A minibinder for a Spirochaetaceae thioredoxin

The starting design is a helical minibinder of 66 residues that sits against its target, a thiol reductase thioredoxin from Spirochaetaceae, mainly through its second helix. None of the binders described here has been made or assayed, and all structures and effects on binding are predictions.

Target sequence: MISLKNLEEAERLISENPMALLYLSRPDCGVCTAIRPKVEGLLKEYPRIRAGYVDLDQIPEAAGRFSVYTIPAILVYAEGKETVREARYISLDDLETRIARPYRFLFS

Starting design: QPSFEELLDEIEDYSDLAMLAYLYFKRRGDEEGAEFFAELKENNKESLSTLRELVRARKERFEASQ

Co-folded model of the target and the binder:
């Protein structure tokens, strides 16, 4: 997943791709650091999802823009509409369940 | 590969069905239909069976107009 530099890059990721994922975190979040490689592992099975990393220390306005007040957070968009919002206690199984059908519909 | 009609019958989650309907109409250029189902996803005011009927009715009307 790529590191996003600002809100505009996050908005473009969402608007320019059929499916996009945002991973919102801070560098000093141990849970976020532990979860990130598991999310990246899942994304290998869904290569058409464009994933971006949002560092809330570097882009603090993203918290308000995306209404994210608990980290780690995962937002998934399909054709510009939010289809997944998970925060804090992220289940990779639940995440996969929610992305699989939109993904198959869009890319099969 | 299940058809769209088969997916409509198999999906038992309201939000998942509304999202699929949004994607279906979005890809066919029916922006008004797509936005209608996106709003239903957010408001969750209908039963699942009613949502299925609305999707089928919209699909039939859209296809008849092509």
């Amino acid at each position: 997943m790529i590191s996003l530099k600002n809100l505009e890059e996050a908005e473009r990721l969402i608007s320019e791709n059929p499916m996009a994922l945002l991973y919102l975190s801070r560098p000093d979040c141990g849970v976020c650091t532990a979860i990130r490689p598991k999310v990246e592992g899942l994304l290998k099975e869904y290569p058409r999802i464009r994933a971006g990393y949002v560092d809330l220390d570097q882009i603090p306005e993203a918290a308000g823009r995306f209404s994210v007040y608990t980290i780690p957070a995962i937002l998934v968009y399909a054709e510009g509409k939010e289809t997944v919002r998970e925060a804090r206690y992220i289940s990779l199984d639940d995440l996969e369940t929610r992305i699989a059908r939109p993904y198959r519909f869009l890319f099969s | 590969q299940p058809s769209f009609e088969e997916l409509l019958d198999e999906i038992e989650d309201y939000s998942d069905l509304a999202m699929l309907a949004y994607l279906y109409f979005k890809r066919r250029g029916d922006e008004e239909g797509a936005e209608f189902f996106a709003e239903l996803k957010e408001n969750n005011k209908e039963s699942l069976s009613t949502l299925r009927e609305l999707v089928r009715a919209r699909k039939e009307r859209f296809e008849a107009s092509q």

The binder covers two adjoining parts of the target. One is a strand and loop segment running from A78 to T83, which includes the charged E79, K81 and E82. The other is a helix near the C-terminus, presenting R101 and the nonpolar P102, F105 and L106.

On binder helix 2, L23 reaches both parts. M19, Y22 and K26 face the target's strand segment, while L20, Y24 and R27 face its helix. From binder helix 3, E35 forms a salt bridge with target K81, A38 rests against that same lysine, and K41 hydrogen bonds to the backbone of target E82. In a binder loop, I11 touches target R101.

Each design below is made from the best one so far, called the reference, and is compared with it. Replacements always refer to the binder, and the starting design is the first reference.

1. Y22V+L23V greatly decreases predicted affinity. In the reference, binder Y22 lies against target E79 and K81 and hydrogen bonds to the E79 backbone, while L23 sits among target A78, E79, P102, F105 and L106. The new design cannot be placed reliably, so its contacts are unknown. Valine is shorter than either original residue and branches at the beta carbon, which suits a helix poorly. Lost reach and a less stable helix are both plausible causes, though the two replacements cannot be judged separately.

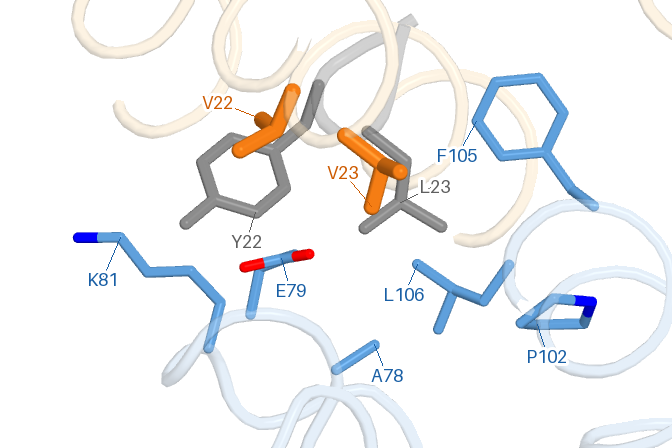
Y22V+L23V is shown near target A78, E79, K81, P102, F105 and L106, with old side chains in gray, new ones in orange and target residues in blue. These views use one predicted model apiece and draw its polar contacts as dashes; the text follows the consensus of the predictions, so the two can differ.

2. I11V+Y24R is strongly disfavored by the calculation. Binder I11 originally meets target R101 and Y24 meets target F105, but no dependable arrangement emerges after the replacements. Valine trims the loop side chain, and arginine puts a flexible, charged group where an aromatic ring lay against another ring. The added positive charge may also be unwelcome near a target helix that carries R101 and R104.

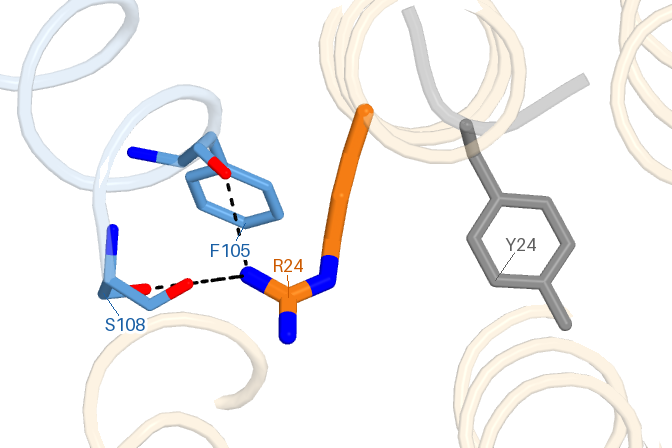
Y24R is shown with target F105 and S108.

3. With I11F+Y24K, the design is much less likely to bind, by the model. The same contacts with target R101 and F105 are at stake, and the binder's position is again uncertain. Position 11 grows here and shrinks in design 2, whereas both designs trade Y24 for a positive residue. That makes the loss of tyrosine the simpler explanation, although neither design isolates it.

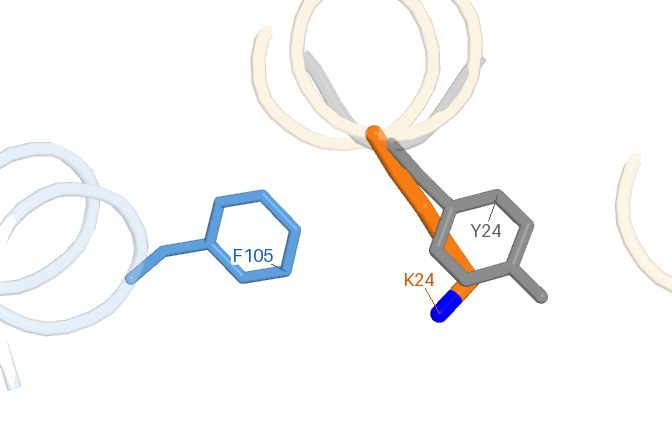
Y24K is shown beside target F105, with the variant laid onto the earlier design's pose.

4. For Y22H+L23F, predicted affinity decreases sharply. The model finds no convincing placement to compare with the original contacts of Y22 and L23. Histidine keeps a ring but is smaller and more polar than tyrosine, so it may cover target E79 and K81 less well. Phenylalanine keeps position 23 nonpolar, yet its broad, rigid ring may not fit where leucine lies between the target's strand and helix.

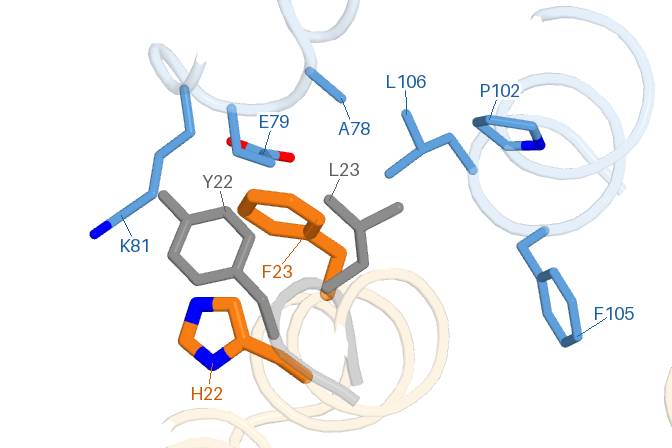
Y22H+L23F appears with target A78, E79, K81, P102, F105 and L106.

5. L23I+G33A is heavily disfavored by the calculation. In the reference, L23 is central to the interface, while G33 in binder helix 3 has no lasting contact with the target. The variant's binding geometry is unresolved. Isoleucine has the size of leucine but branches closer to the backbone, which could spoil the fit, and alanine could disturb a local conformation that glycine allows. This pair does not distinguish the two possibilities.

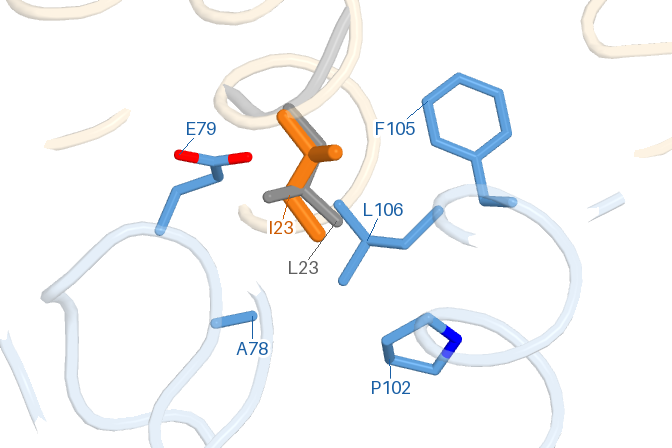
L23I is drawn among target A78, E79, P102, F105 and L106.

6. I11T+K26V+R28A+N43E increases predicted affinity. Binder T11 only grazes target R101, V26 keeps the contact that lysine had with target E79, and positions 28 and 43 make no consistent target contact before or after. Elsewhere, binder helix 1 joins the interface: F4 and L7 meet target F105, and E10 gains a backbone hydrogen bond with target R101. Binder L20 loses its contact with F105. The gain may come from this wider engagement of the target helix, but no single replacement can be credited. All four are carried forward in the new reference.

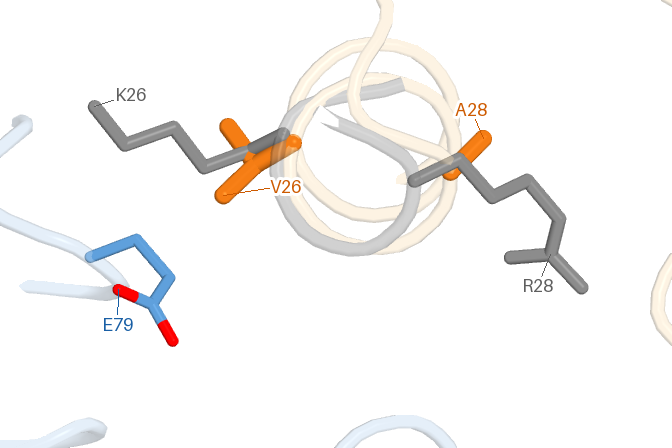
K26V+R28A is shown with target E79.

7. Y22F+L23V leaves the design far less likely to bind, by the model. The reference's contacts across the target's strand segment and helix give way to an uncertain placement. Phenylalanine keeps the ring of Y22 and removes only its hydroxyl, which may cost the hydrogen bond to the backbone of target E79. However, L23V also occurs in design 1 and could account for the decrease by itself.

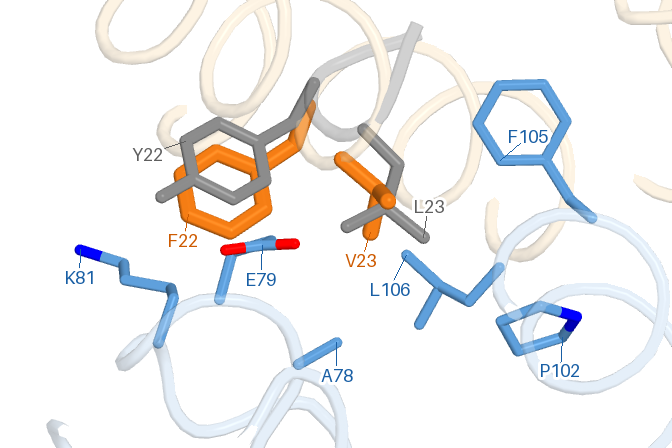
Y22F+L23V is drawn against target A78, E79, K81, P102, F105 and L106.

8. With E60A, predicted affinity is essentially unchanged. Position 60 lies in binder helix 4, and neither glutamate nor alanine there has a regular partner on the target. Removing a charge outside the interface appears to matter little in this case. The replacement is not kept, and design 6 remains the reference.

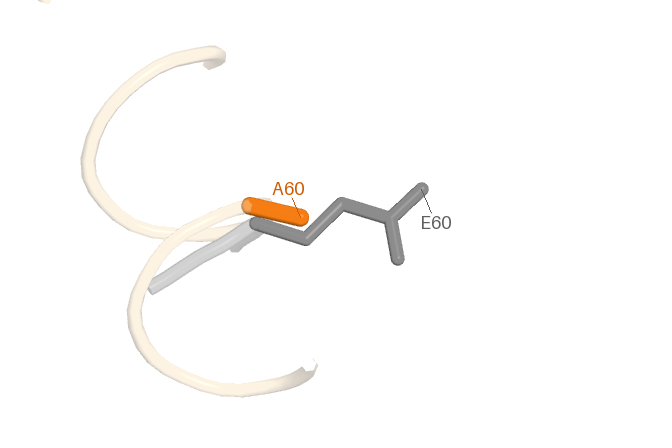
E60A is shown with no target residue close enough to draw.

9. L23I alone causes a large decrease in predicted affinity. Isoleucine still touches target A78, E79, P102, F105 and L106, just as leucine does. The losses are elsewhere: binder E10 gives up a salt bridge with target R101, and binder R27 loses its contact with target F105 and its hydrogen bond to the L106 backbone. The altered branching probably shifts how the binder sits, even though position 23 keeps the same neighbors. This replacement could therefore be enough to explain design 5, although that design has a different reference.

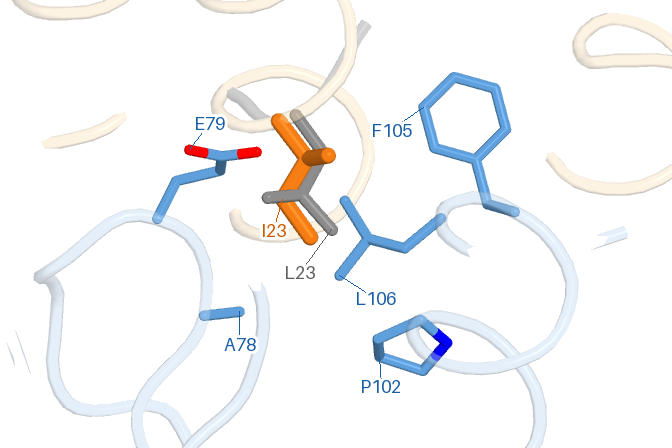
L23I appears with target A78, E79, P102, F105 and L106.

10. R27Y is strongly disfavored by the calculation. In the reference, the arginine lies along target F105 and L106 and hydrogen bonds to their backbones. Tyrosine still touches L106 but now contacts target E79 and hydrogen bonds there instead. Binder P2 gains a contact with target R104, while binder K41 loses its bond to the backbone of target E82. Arginine is well suited to the exposed carbonyls at the end of a helix, and the new contacts apparently do not make up for those lost.

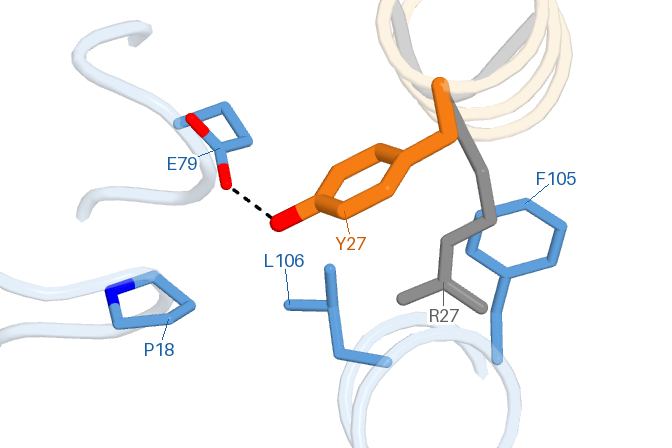
R27Y is shown among target P18, E79, F105 and L106.

11. Q1G+M19N makes the design more likely to bind, by the model. Binder M19 lies against target K81 and T83, whereas asparagine keeps the T83 contact and adds a hydrogen bond to its backbone. Position 1 only brushes target S108, as either glutamine or glycine. Binder P2 now meets target R104, and binder R27 gains a salt bridge with target E79 while losing its bond to the F105 backbone. A short amide pairing with the strand's backbone is a plausible source of the gain, but Q1G may contribute too. This design becomes the reference.

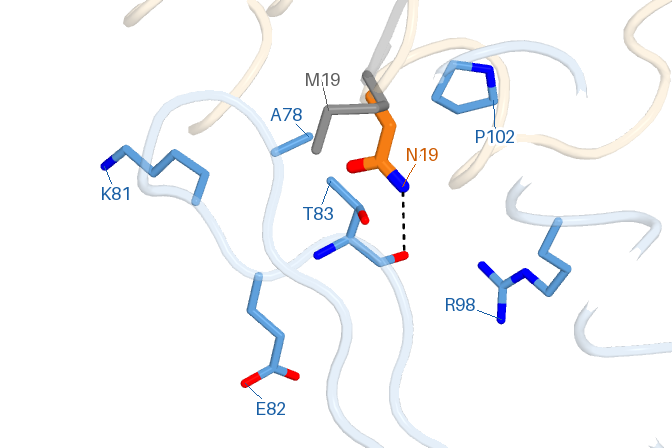
M19N is drawn with target A78, K81, E82, T83, R98 and P102.

12. With L17A, predicted affinity increases. Position 17 belongs to binder helix 2, but neither side chain is in sustained contact with the target, so the contacts do not explain the result. Alanine favors helices, and an indirect effect on the binder's own fold is possible. L17A is carried into the reference.

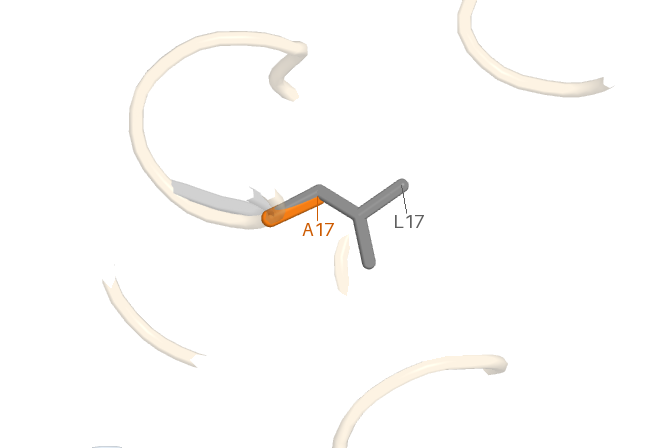
L17A is shown without target residues, as none is near enough to draw.

13. Y22I+Y24H decreases predicted affinity by a wide margin. The reference uses Y22 against target E79 and K81 and Y24 against target F105, while the variant has no trustworthy placement. Isoleucine lacks both the ring and the hydroxyl of Y22, and histidine offers F105 a smaller, more polar surface. Either could be responsible, since the two tyrosines change together.

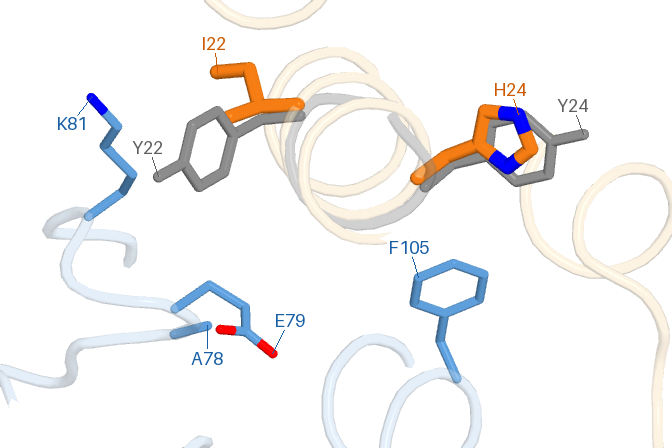
Y22I+Y24H appears beside target A78, E79, K81 and F105.

14. The L20N design is much less likely to bind, by the model. In the current reference, binder L20 again touches target F105, and with asparagine the model cannot settle on a bound arrangement. An amide beside this aromatic ring would probably shed water without finding a hydrogen bond partner. Asparagine at the neighboring position 19 has target backbone to pair with, which may be why the same side chain fares so differently there.

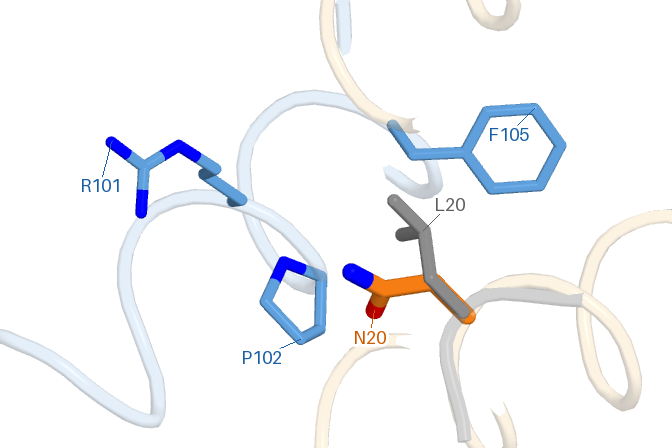
L20N is shown with target R101, P102 and F105, with the variant overlaid on the earlier design's pose.

15. G1W is heavily disfavored by the calculation. The reference's N-terminal glycine has no persistent target contact, whereas tryptophan rests against target R104. Since a contact is gained, the contacts alone do not explain the decrease. A bulky group at the end of the chain may carry a conformational cost, and touching more of the target does not ensure a better prediction.

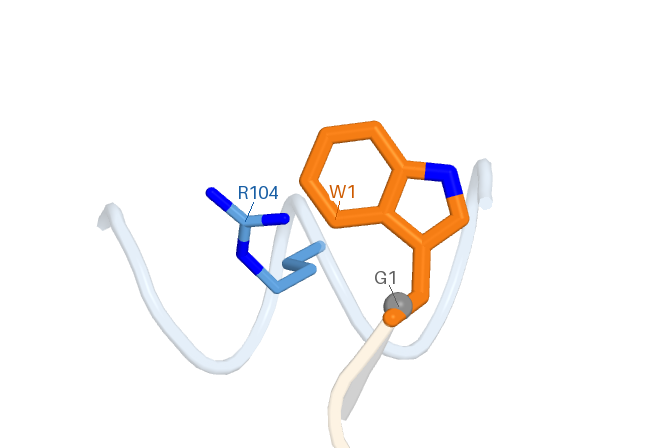
G1W is drawn next to target R104.

16. For G1Y+Y22I+L23I+K41A, predicted affinity decreases steeply. Binder Y1 reaches target S108 and binder L20 gains a contact with target P102, but the hold on the strand segment thins. I22 keeps only target K81, losing both the contact and the backbone hydrogen bond with E79. I23 also loses target E79, and A41 cannot make lysine's bond to the backbone of target E82. These losses plausibly add up, although L23I is already costly alone in design 9.

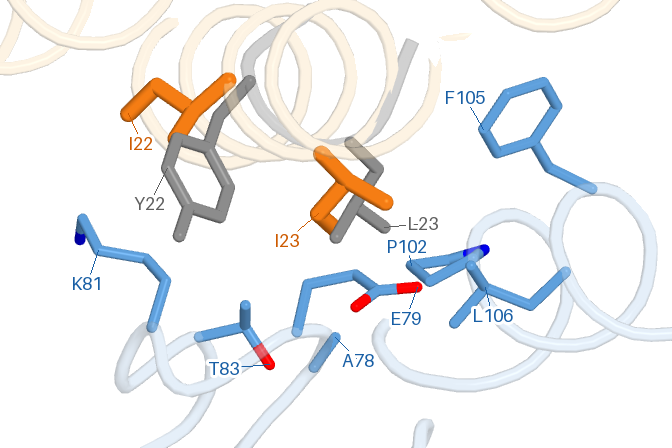
Y22I+L23I is shown with target A78, E79, K81, T83, P102, F105 and L106.

The best design overall is design 12, which carries Q1G+I11T+L17A+M19N+K26V+R28A+N43E. The calculation strongly favors it over the starting design, and its interface is predicted with confidence.

Final design: GPSFEELLDETEDYSDAANLAYLYFVRAGDEEGAEFFAELKEENKESLSTLRELVRARKERFEASQ

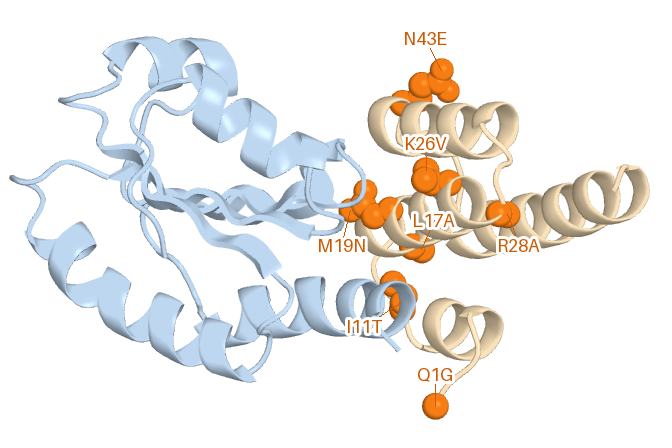
The whole final complex shows the target in pale blue and the binder in pale orange, with side chains that differ from the start as orange spheres.

Against this target, the predictions favor a binder helix that spans the strand segment and the C-terminal helix, with leucine at position 23 between them. Shape seems to matter closely there, since even isoleucine is strongly disfavored. Target F105 is met by nonpolar and aromatic side chains from binder F4, L7, L20 and Y24. The evidence for keeping L20 is direct, while the case for tyrosine at 22 and 24 rests on designs with several replacements.

Around that center, the favored design offers polar groups to the target's backbone: binder N19 to T83, Y22 to E79, R27 to L106 and K41 to E82. It also matches charges, with binder E10 and D16 opposite target R101 and R98, and binder R27 opposite target E79. Valine is accommodated at position 26, and alanine is preferred to leucine at 17, outside the interface. The predictions argue against beta-branched residues at 23, a polar amide at 20, tyrosine in place of R27 and a bulky aromatic at the N-terminus, and, less certainly, against giving up either Y22 or Y24.